# Mutating a minibinder against an SPX domain-containing protein

The target is an SPX domain-containing protein from Endopterygota.

Target sequence: MKFAEHLSAHITPEWRKQYINYEEMKSLIYAAVEQIPCDDVDPDHLSRYFAKFDEQFFHYCDKELAKINTFYSEKLAEATRKSANLKSELSEVTNDPNSFPKKGILKNRNVSARKIQDLKLAFSEFYLSLILLQNYQNLNFTGFRKILKKHDKVVV

Starting binder sequence: MNDDKLAELEENKKKRVELLEEFLEKVEQFLEVWSKFGDDGSGDEWLKLLLEALQADIKLERIDADDDDDDDD

In silico complex, binder last:
Amino acid sequence: MKFAEHLSAHITPEWRKQYINYEEMKSLIYAAVEQIPCDDVDPDHLSRYFAKFDEQFFHYCDKELAKINTFYSEKLAEATRKSANLKSELSEVTNDPNSFPKKGILKNRNVSARKIQDLKLAFSEFYLSLILLQNYQNLNFTGFRKILKKHDKVVV
Amino acid sequence: MNDDKLAELEENKKKRVELLEEFLEKVEQFLEVWSKFGDDGSGDEWLKLLLEALQADIKLERIDADDDDDDDD
């Protein structure tokens, strides 16, 4: 499976603009290849050509990395705060023995059952958020590794 | 040039693993309390499944979802 197709199919849609612009970076490399001086060009001209391209290409890379690292750090901070909230919610449940369903309790204990159900949902939602963040990081890291490898194949 | 930024990406991955480990502890605590005070119903089954998924996730340092022979040229 091509990475570009994999990336497009597996991004978190709400975060679409925060992912590596893999197609743009690939286009920058291919445009540079098309413009390589290809006649009896002396080695110094070719070397200067790639040096100029590298300045432009790695400036774009740095900008993309800054975007990605900033977004990831923001999401990590959010996850850290939610983790602390879950710890507090768990403590409330563990310190209130009426929060758990009990065998033989037939009357209006829906409040305690509701708190337990809400906490289970919060745990599931928190883990999903960490899965999404892992997916975000893995896609971006893989994209950078592949684009840098593609760059190295073109630039001698 | 880009090596420092790639290292920052790896450092952020380590921070996520730290959050997973902290969350695993909370899931274990919740499961322990549930076994003491809860029913034997389906309530603790999804906690057990979540715990197993977390343990597997923590063991995985990297998802090898790419294949270099799939790249466009």
């Amino acid at each position: 499976m091509k990475f570009a197709e994999h990336l497009s199919a597996h991004i978190t849609p709400e975060w679409r603009k925060q992912y590596i612009n893999y197609e743009e970076m690939k286009s920058l490399i291919y445009a540079a290849v098309e413009q390589i001086p290809c006649d009896d060009v002396d080695p110094d001209h070719l070397s200067r050509y790639f040096a100029k391209f590298d300045e432009q290409f790695f400036h774009y890379c740095d900008k993309e990395l800054a975007k990605i690292n900033t977004f990831y750090s923001e999401k990590l901070a959010e996850a850290t705060r939610k983790s602390a909230n879950l710890k507090s919610e768990l403590s409330e449940v563990t310190n209130d023995p009426n929060s758990f369903p009990k065998k033989g309790i037939l009357k209006n204990r829906n409040v305690s059952a509701r708190k337990i159900q809400d906490l289970k949902l919060a745990f599931s939602e928190f883990y999903l958020s960490l899965i999404l963040l892992q997916n975000y990081q893995n896609l971006n890291f893989t994209g950078f590794r592949k684009i840098l490898k593609k760059h190295d194949k073109v630039v001698v | 040039m880009n090596d420092d930024k790639l290292a920052e990406l790896e450092e952020n991955k380590k921070k996520r693993v730290e959050l997973l480990e902290e969350f695993l502890e909370k899931v274990e605590q919740f499961l322990e309390v549930w076994s003491k005070f809860g029913d034997d119903g389906s309530g603790d089954e999804w906690l057990k499944l979540l715990l197993e998924a977390l343990q597997a996730d923590i063991k995985l340092e990297r998802i090898d979802a790419d294949d270099d022979d799939d790249d466009d040229d």

All structures and binding changes here come from computation, and none has been observed experimentally.

## L6I, E10K, F30A and D72E

What happens when the binder takes L6I, E10K and F30A in its first helix and D72E in its acidic tail?

Result: Predicted affinity falls. Neither the starting design nor the mutant can be placed reliably on the target, so no contacts explain the drop. The starting design remains the baseline.

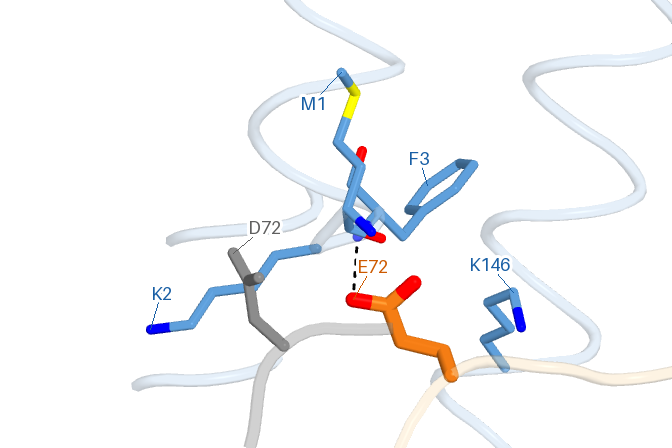
D72E near target M1, K2, F3 and K146, with the old binder overlaid on the new pose, the old side chain in gray, the new one in orange and target residues in blue. The close-ups each come from a single predicted structure, whose polar contacts are dashed; some don't hold up in repeat predictions, and the text doesn't count them.

## E10R, F30E, V33L and G43Q

How does the binder fare with E10R, F30E and V33L in the first helix and G43Q in the second?

Result: The combination is computed to be unfavorable and is dropped. The binding position is still uncertain. Both mutants so far remove the aromatic ring at binder position 30, but neither isolates that change.

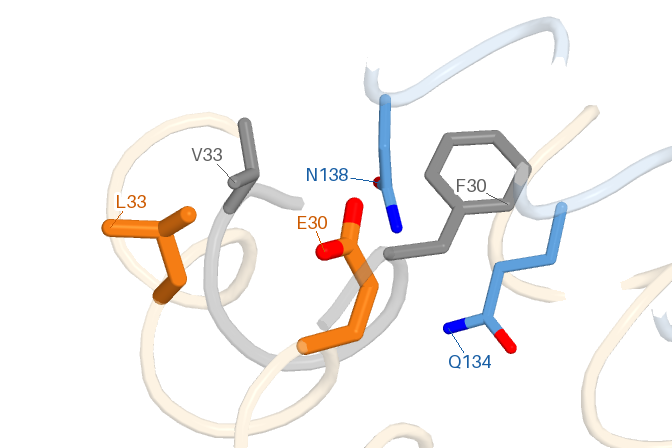
F30E and V33L near target Q134 and N138, with the old binder overlaid on the new pose.

## R16S

What does R16S, a small polar residue replacing a long charged one in the first helix, do?

Result: Predicted affinity rises. The binder now adopts a well-defined position, with S16 hydrogen bonding to target Y72. Arginine may have been too bulky for the helix to lie against the target here. R16S enters the baseline.

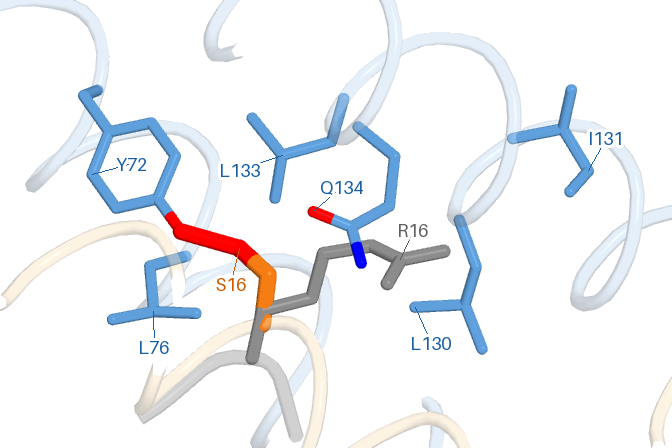
R16S with target Y72, L76, L130 and Q134.

## D68Q

Does removing a negative charge from the binder's tail with D68Q matter?

Result: Predicted affinity holds about steady. Both residues hydrogen bond to target K146 through the binder's backbone, which needs no particular side chain. Binder D73 adds a backbone hydrogen bond to target Y30, without evident benefit. The baseline keeps D68.

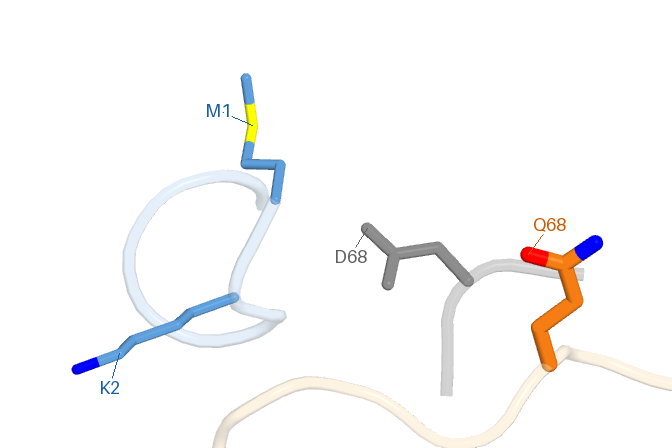
D68Q near target M1 and K2.

## K26L

What follows from K26L, which exchanges a charged residue for a hydrophobic one in the first helix?

Result: Predicted affinity rises sharply. The lysine hydrogen bonds to target S83 and lies against K87 and F123. Leucine gives up that bond, keeps the other contacts and adds target L86 and L90. This largely nonpolar patch probably suits leucine better, and a positive charge beside target K87 is gone. Contacts at the binder's N-terminus also rearrange. K26L joins R16S in the baseline.

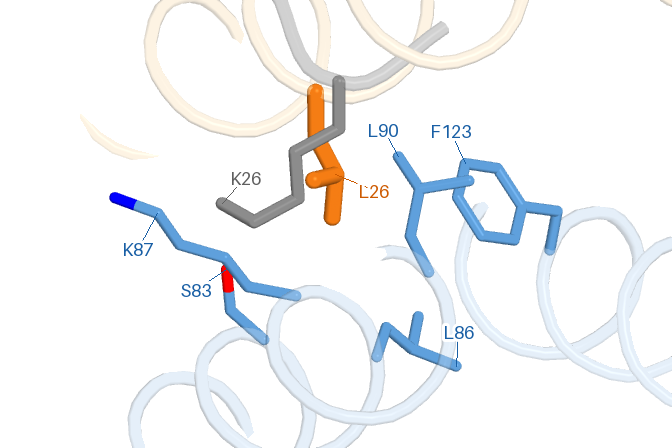
K26L with target S83, L86, K87, L90 and F123.

## F30W

How does a larger ring in the first helix, F30W, affect the design?

Result: The mutation is computed to be roughly neutral. Tryptophan keeps the phenylalanine's contacts with target L90, L119 and F123 and also reaches K120. The site appears to accept either ring, and the baseline retains F30.

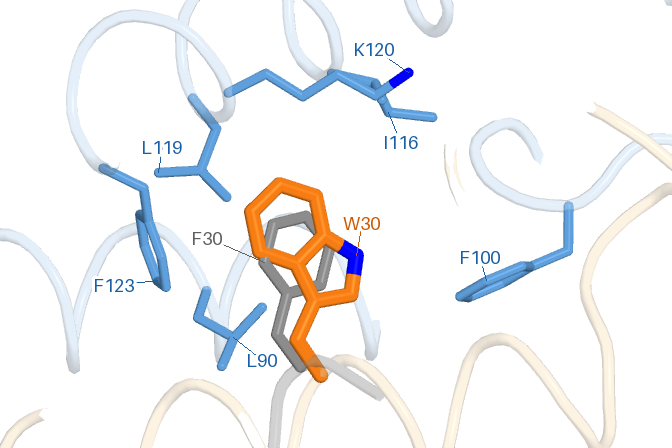
F30W with target L90, L119, K120 and F123.

## D68Q again

What does D68Q do in a binder that carries L26?

Result: Again, predicted affinity hardly moves. The aspartate only grazes target R145 and K146, while glutamine rests against R145. The charge seems to contribute little, and the baseline is unchanged.

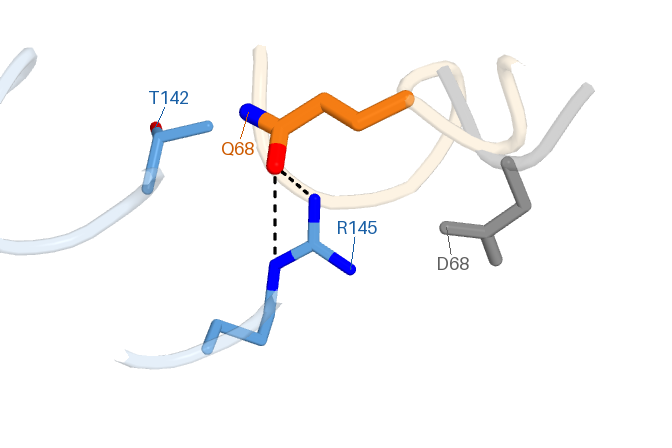
D68Q near target T142 and R145, with the old binder overlaid on the new pose.

## F23Y

What is the effect of F23Y, which adds a hydroxyl to a ring in the first helix?

Result: Predicted affinity falls steeply. Binder F23 nestles among target F123, F126, Y127 and L130. Tyrosine keeps these neighbors, adds L86 and hydrogen bonds to the backbone of F123, so the contacts alone do not explain the loss. Burying a hydroxyl in this hydrophobic pocket may cost more than the bond repays. The binder's N-terminal contacts shift too. F23 stays.

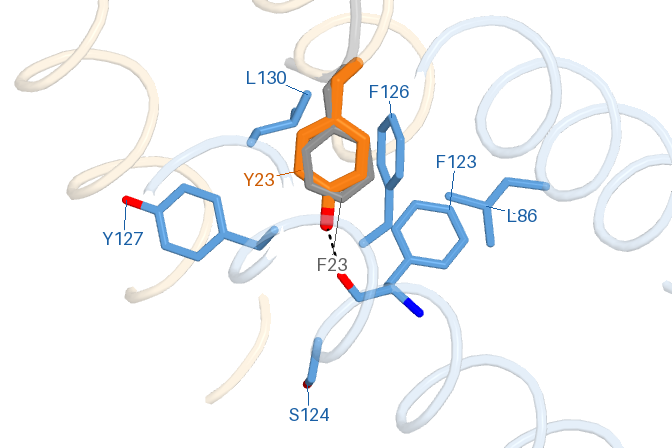
F23Y with target L86, F123, F126, Y127 and L130.

## E8L, L20I, W34D and D73E

What comes of combining E8L, L20I and W34D in the first helix with D73E at the binder's C-terminus?

Result: This mutant is computed to be strongly unfavorable. Binder W34 lies against target F100 and I116, whereas aspartate only brushes I116. E73 loses the salt bridge to target K2 and the backbone hydrogen bond to Y30. Position 8 mostly withdraws from target N69, while I20 still meets L130. A charge replacing a large hydrophobic ring is a plausible cause, but the effects cannot be separated. None is kept.

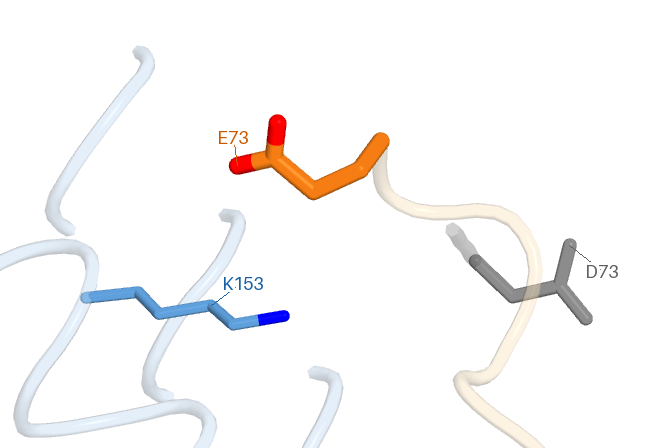
D73E near target K153, with the old binder overlaid on the new pose.

## N12H, V33F, D68E and D71A

How do N12H and V33F in the first helix work together with D68E and D71A in the tail?

Result: Predicted affinity is essentially level. H12 stays beside target N69 and Y72 but loses the hydrogen bond to N69 and the contact with Q137. F33 keeps target T94 and trades F100 for V93 and S99. E68 makes little contact, and A71 gives up hydrogen bonding to target K150 and a salt bridge to K153. Gains and losses may cancel. The baseline stands.

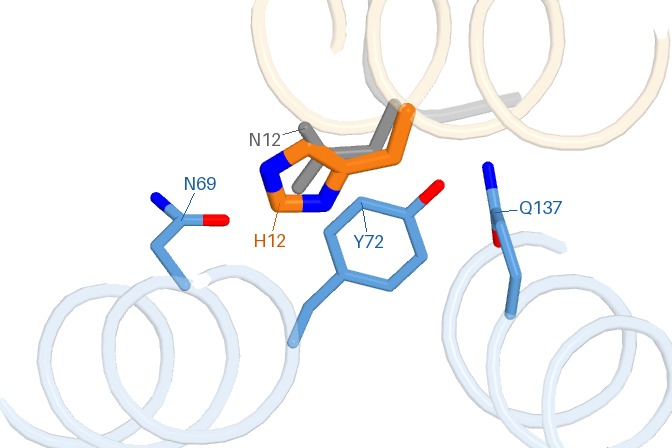
N12H with target N69, Y72 and Q137.

## D68N

What if the tail takes D68N, keeping the side chain's size without its charge?

Result: The change is computed to be about neutral and is not adopted. N68 forms a backbone hydrogen bond to target K146 where the aspartate makes only glancing contact. Elsewhere, binder L26 loses touch with target L86.

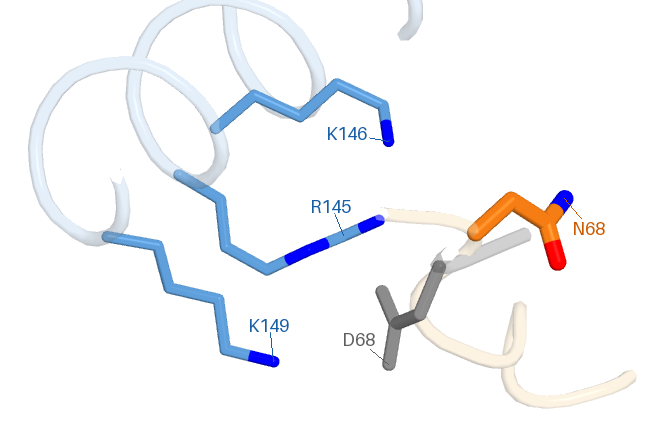
D68N with target R145, K146 and K149.

## D68E

What about D68E alone, which keeps the charge on a longer side chain?

Result: Predicted affinity shows no clear change. Glutamate finds no lasting partner on the target, despite the basic residues nearby. With D, E, N and Q faring alike, this position probably matters little. The baseline keeps D68.

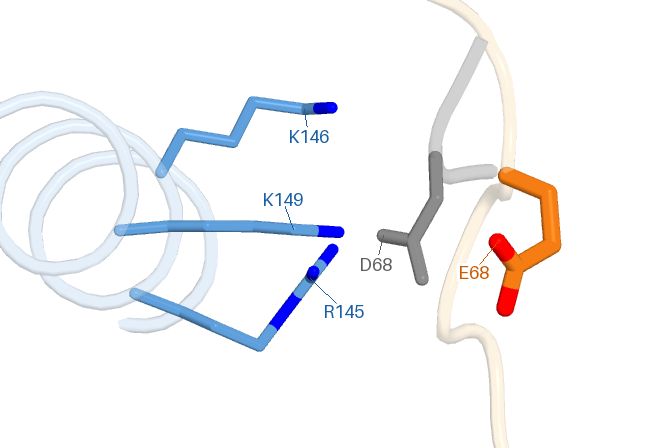
D68E with target R145, K146 and K149.

## N12T

How does the first helix respond to N12T, a shorter, branched polar residue?

Result: Predicted affinity falls. Threonine retains the contacts with target Y72 and hydrogen bonds to Q137, but loses the asparagine's bond to N69, and the binder's N-terminus shifts. The histidine mutant lost that bond too without a net penalty, so it may not be the whole explanation. Threonine's branching near the backbone may also suit the helix poorly. N12 stays.

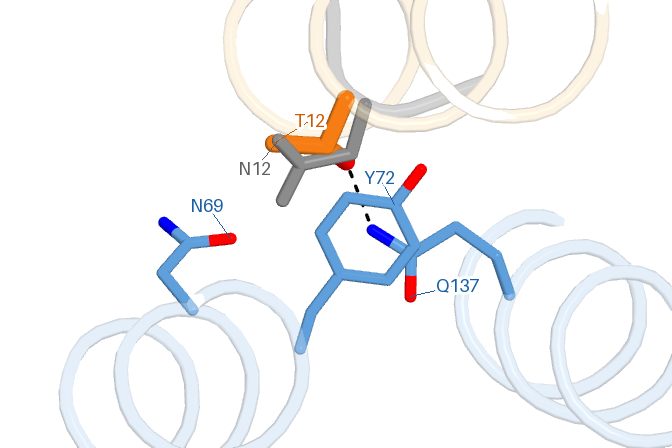
N12T with target N69, Y72 and Q137.

## V33I

What does the extra carbon of V33I do near the end of the first helix?

Result: It is computed to make little difference. Isoleucine keeps the valine's contacts with target T94 and F100 and adds L90, while binder D68 gains a salt bridge to target K146. These additions bring no clear advantage, so V33 remains.

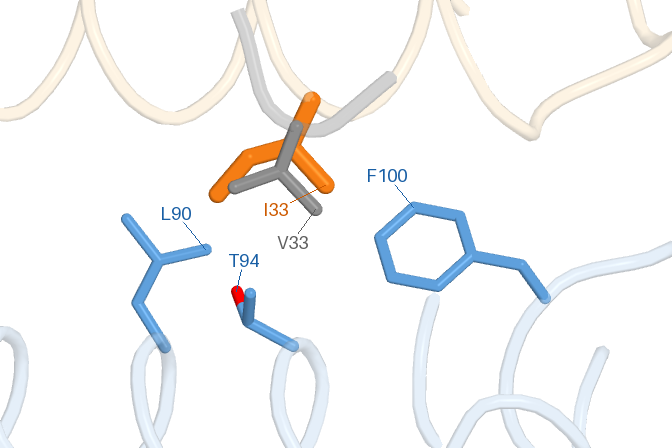
V33I with target L90, T94 and F100.

## D64G

What happens when D64G removes a side chain from the loop after the second helix?

Result: Predicted affinity stays much the same. Neither residue has a persistent contact with the target, which probably explains the tolerance. Binder D72 gains a salt bridge to target K150, but the mutation is not carried forward.

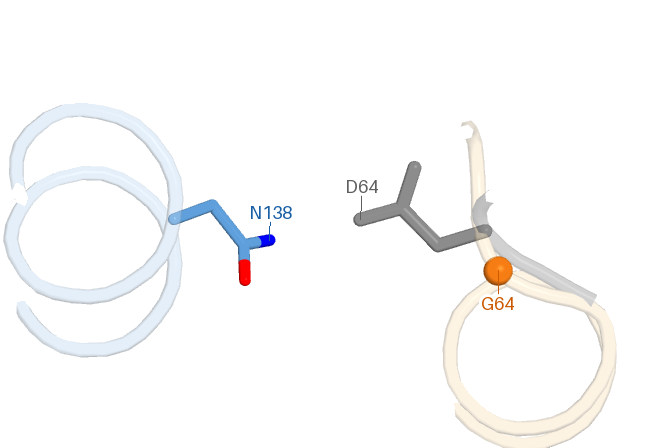
D64G near target N138.

## N12L, F30W, V33Y and D68Q

How does the binder fare with N12L, F30W and V33Y in the first helix and D68Q in the tail?

Result: Predicted affinity rises. L12 gives up the asparagine's hydrogen bonds and its contact with target Q137, and lies across N69, Y72, S73 and L76. W30 again reaches target K120, Y33 meets T94 and F100 as valine does, and Q68 only skims R145. Binder N2 also engages target F58, D62 and L65.

Since F30W and D68Q are each neutral alone, the broader nonpolar contact of L12 is a reasonable explanation, but V33Y or the combination could be responsible. All four enter the baseline.

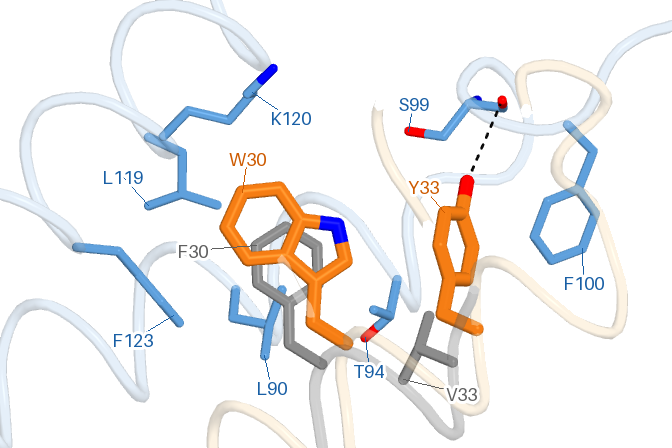
F30W and V33Y with target L90, T94, F100, L119, K120 and F123.

## The resulting design

This mutant is the best overall, carrying N12L, R16S, K26L, F30W, V33Y and D68Q. Its predicted affinity is far above that of the start, and its interface is modelled with confidence.

Final binder sequence: MNDDKLAELEELKKKSVELLEEFLELVEQWLEYWSKFGDDGSGDEWLKLLLEALQADIKLERIDADDQDDDDD

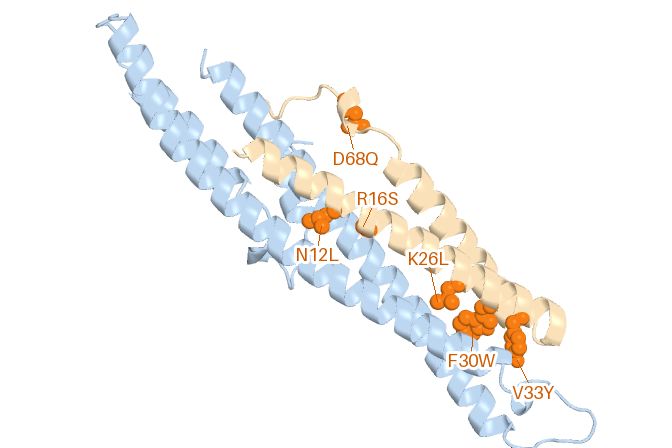
The whole final complex, with the target pale blue, the binder pale orange and side chains that differ from the start as orange spheres.

## What does this target want from a binder?

The predictions favor a long helix with a mostly hydrophobic face. Binder F23, L26 and an aromatic residue at 30 surround target F123, with L26 and W30 also covering L90. The clearest preferences are phenylalanine over tyrosine at 23, leucine over lysine at 26 and serine over arginine at 16. In the final model, S16 hydrogen bonds to target Q134 rather than Y72.

Leucine at binder position 12, against target Y72 and L76, is favored in combination, while position 33 accepts several hydrophobic or aromatic residues. Other modelled contacts are not tested individually: binder L6 and L9 meet target F141, L19 and L20 meet L130, and the second helix covers F123 and Y127 with W46, L50 and L54. The acidic tail pairs with target K149, K150 and K153, although positions 64 and 68 tolerate the changes tried.

The predictions argue against a hydroxyl on the ring at 23, arginine at 16, lysine at 26 and threonine at 12. Less certainly, they discourage removing the aromatic residues at 30 and 34, whose loss occurs only alongside other mutations.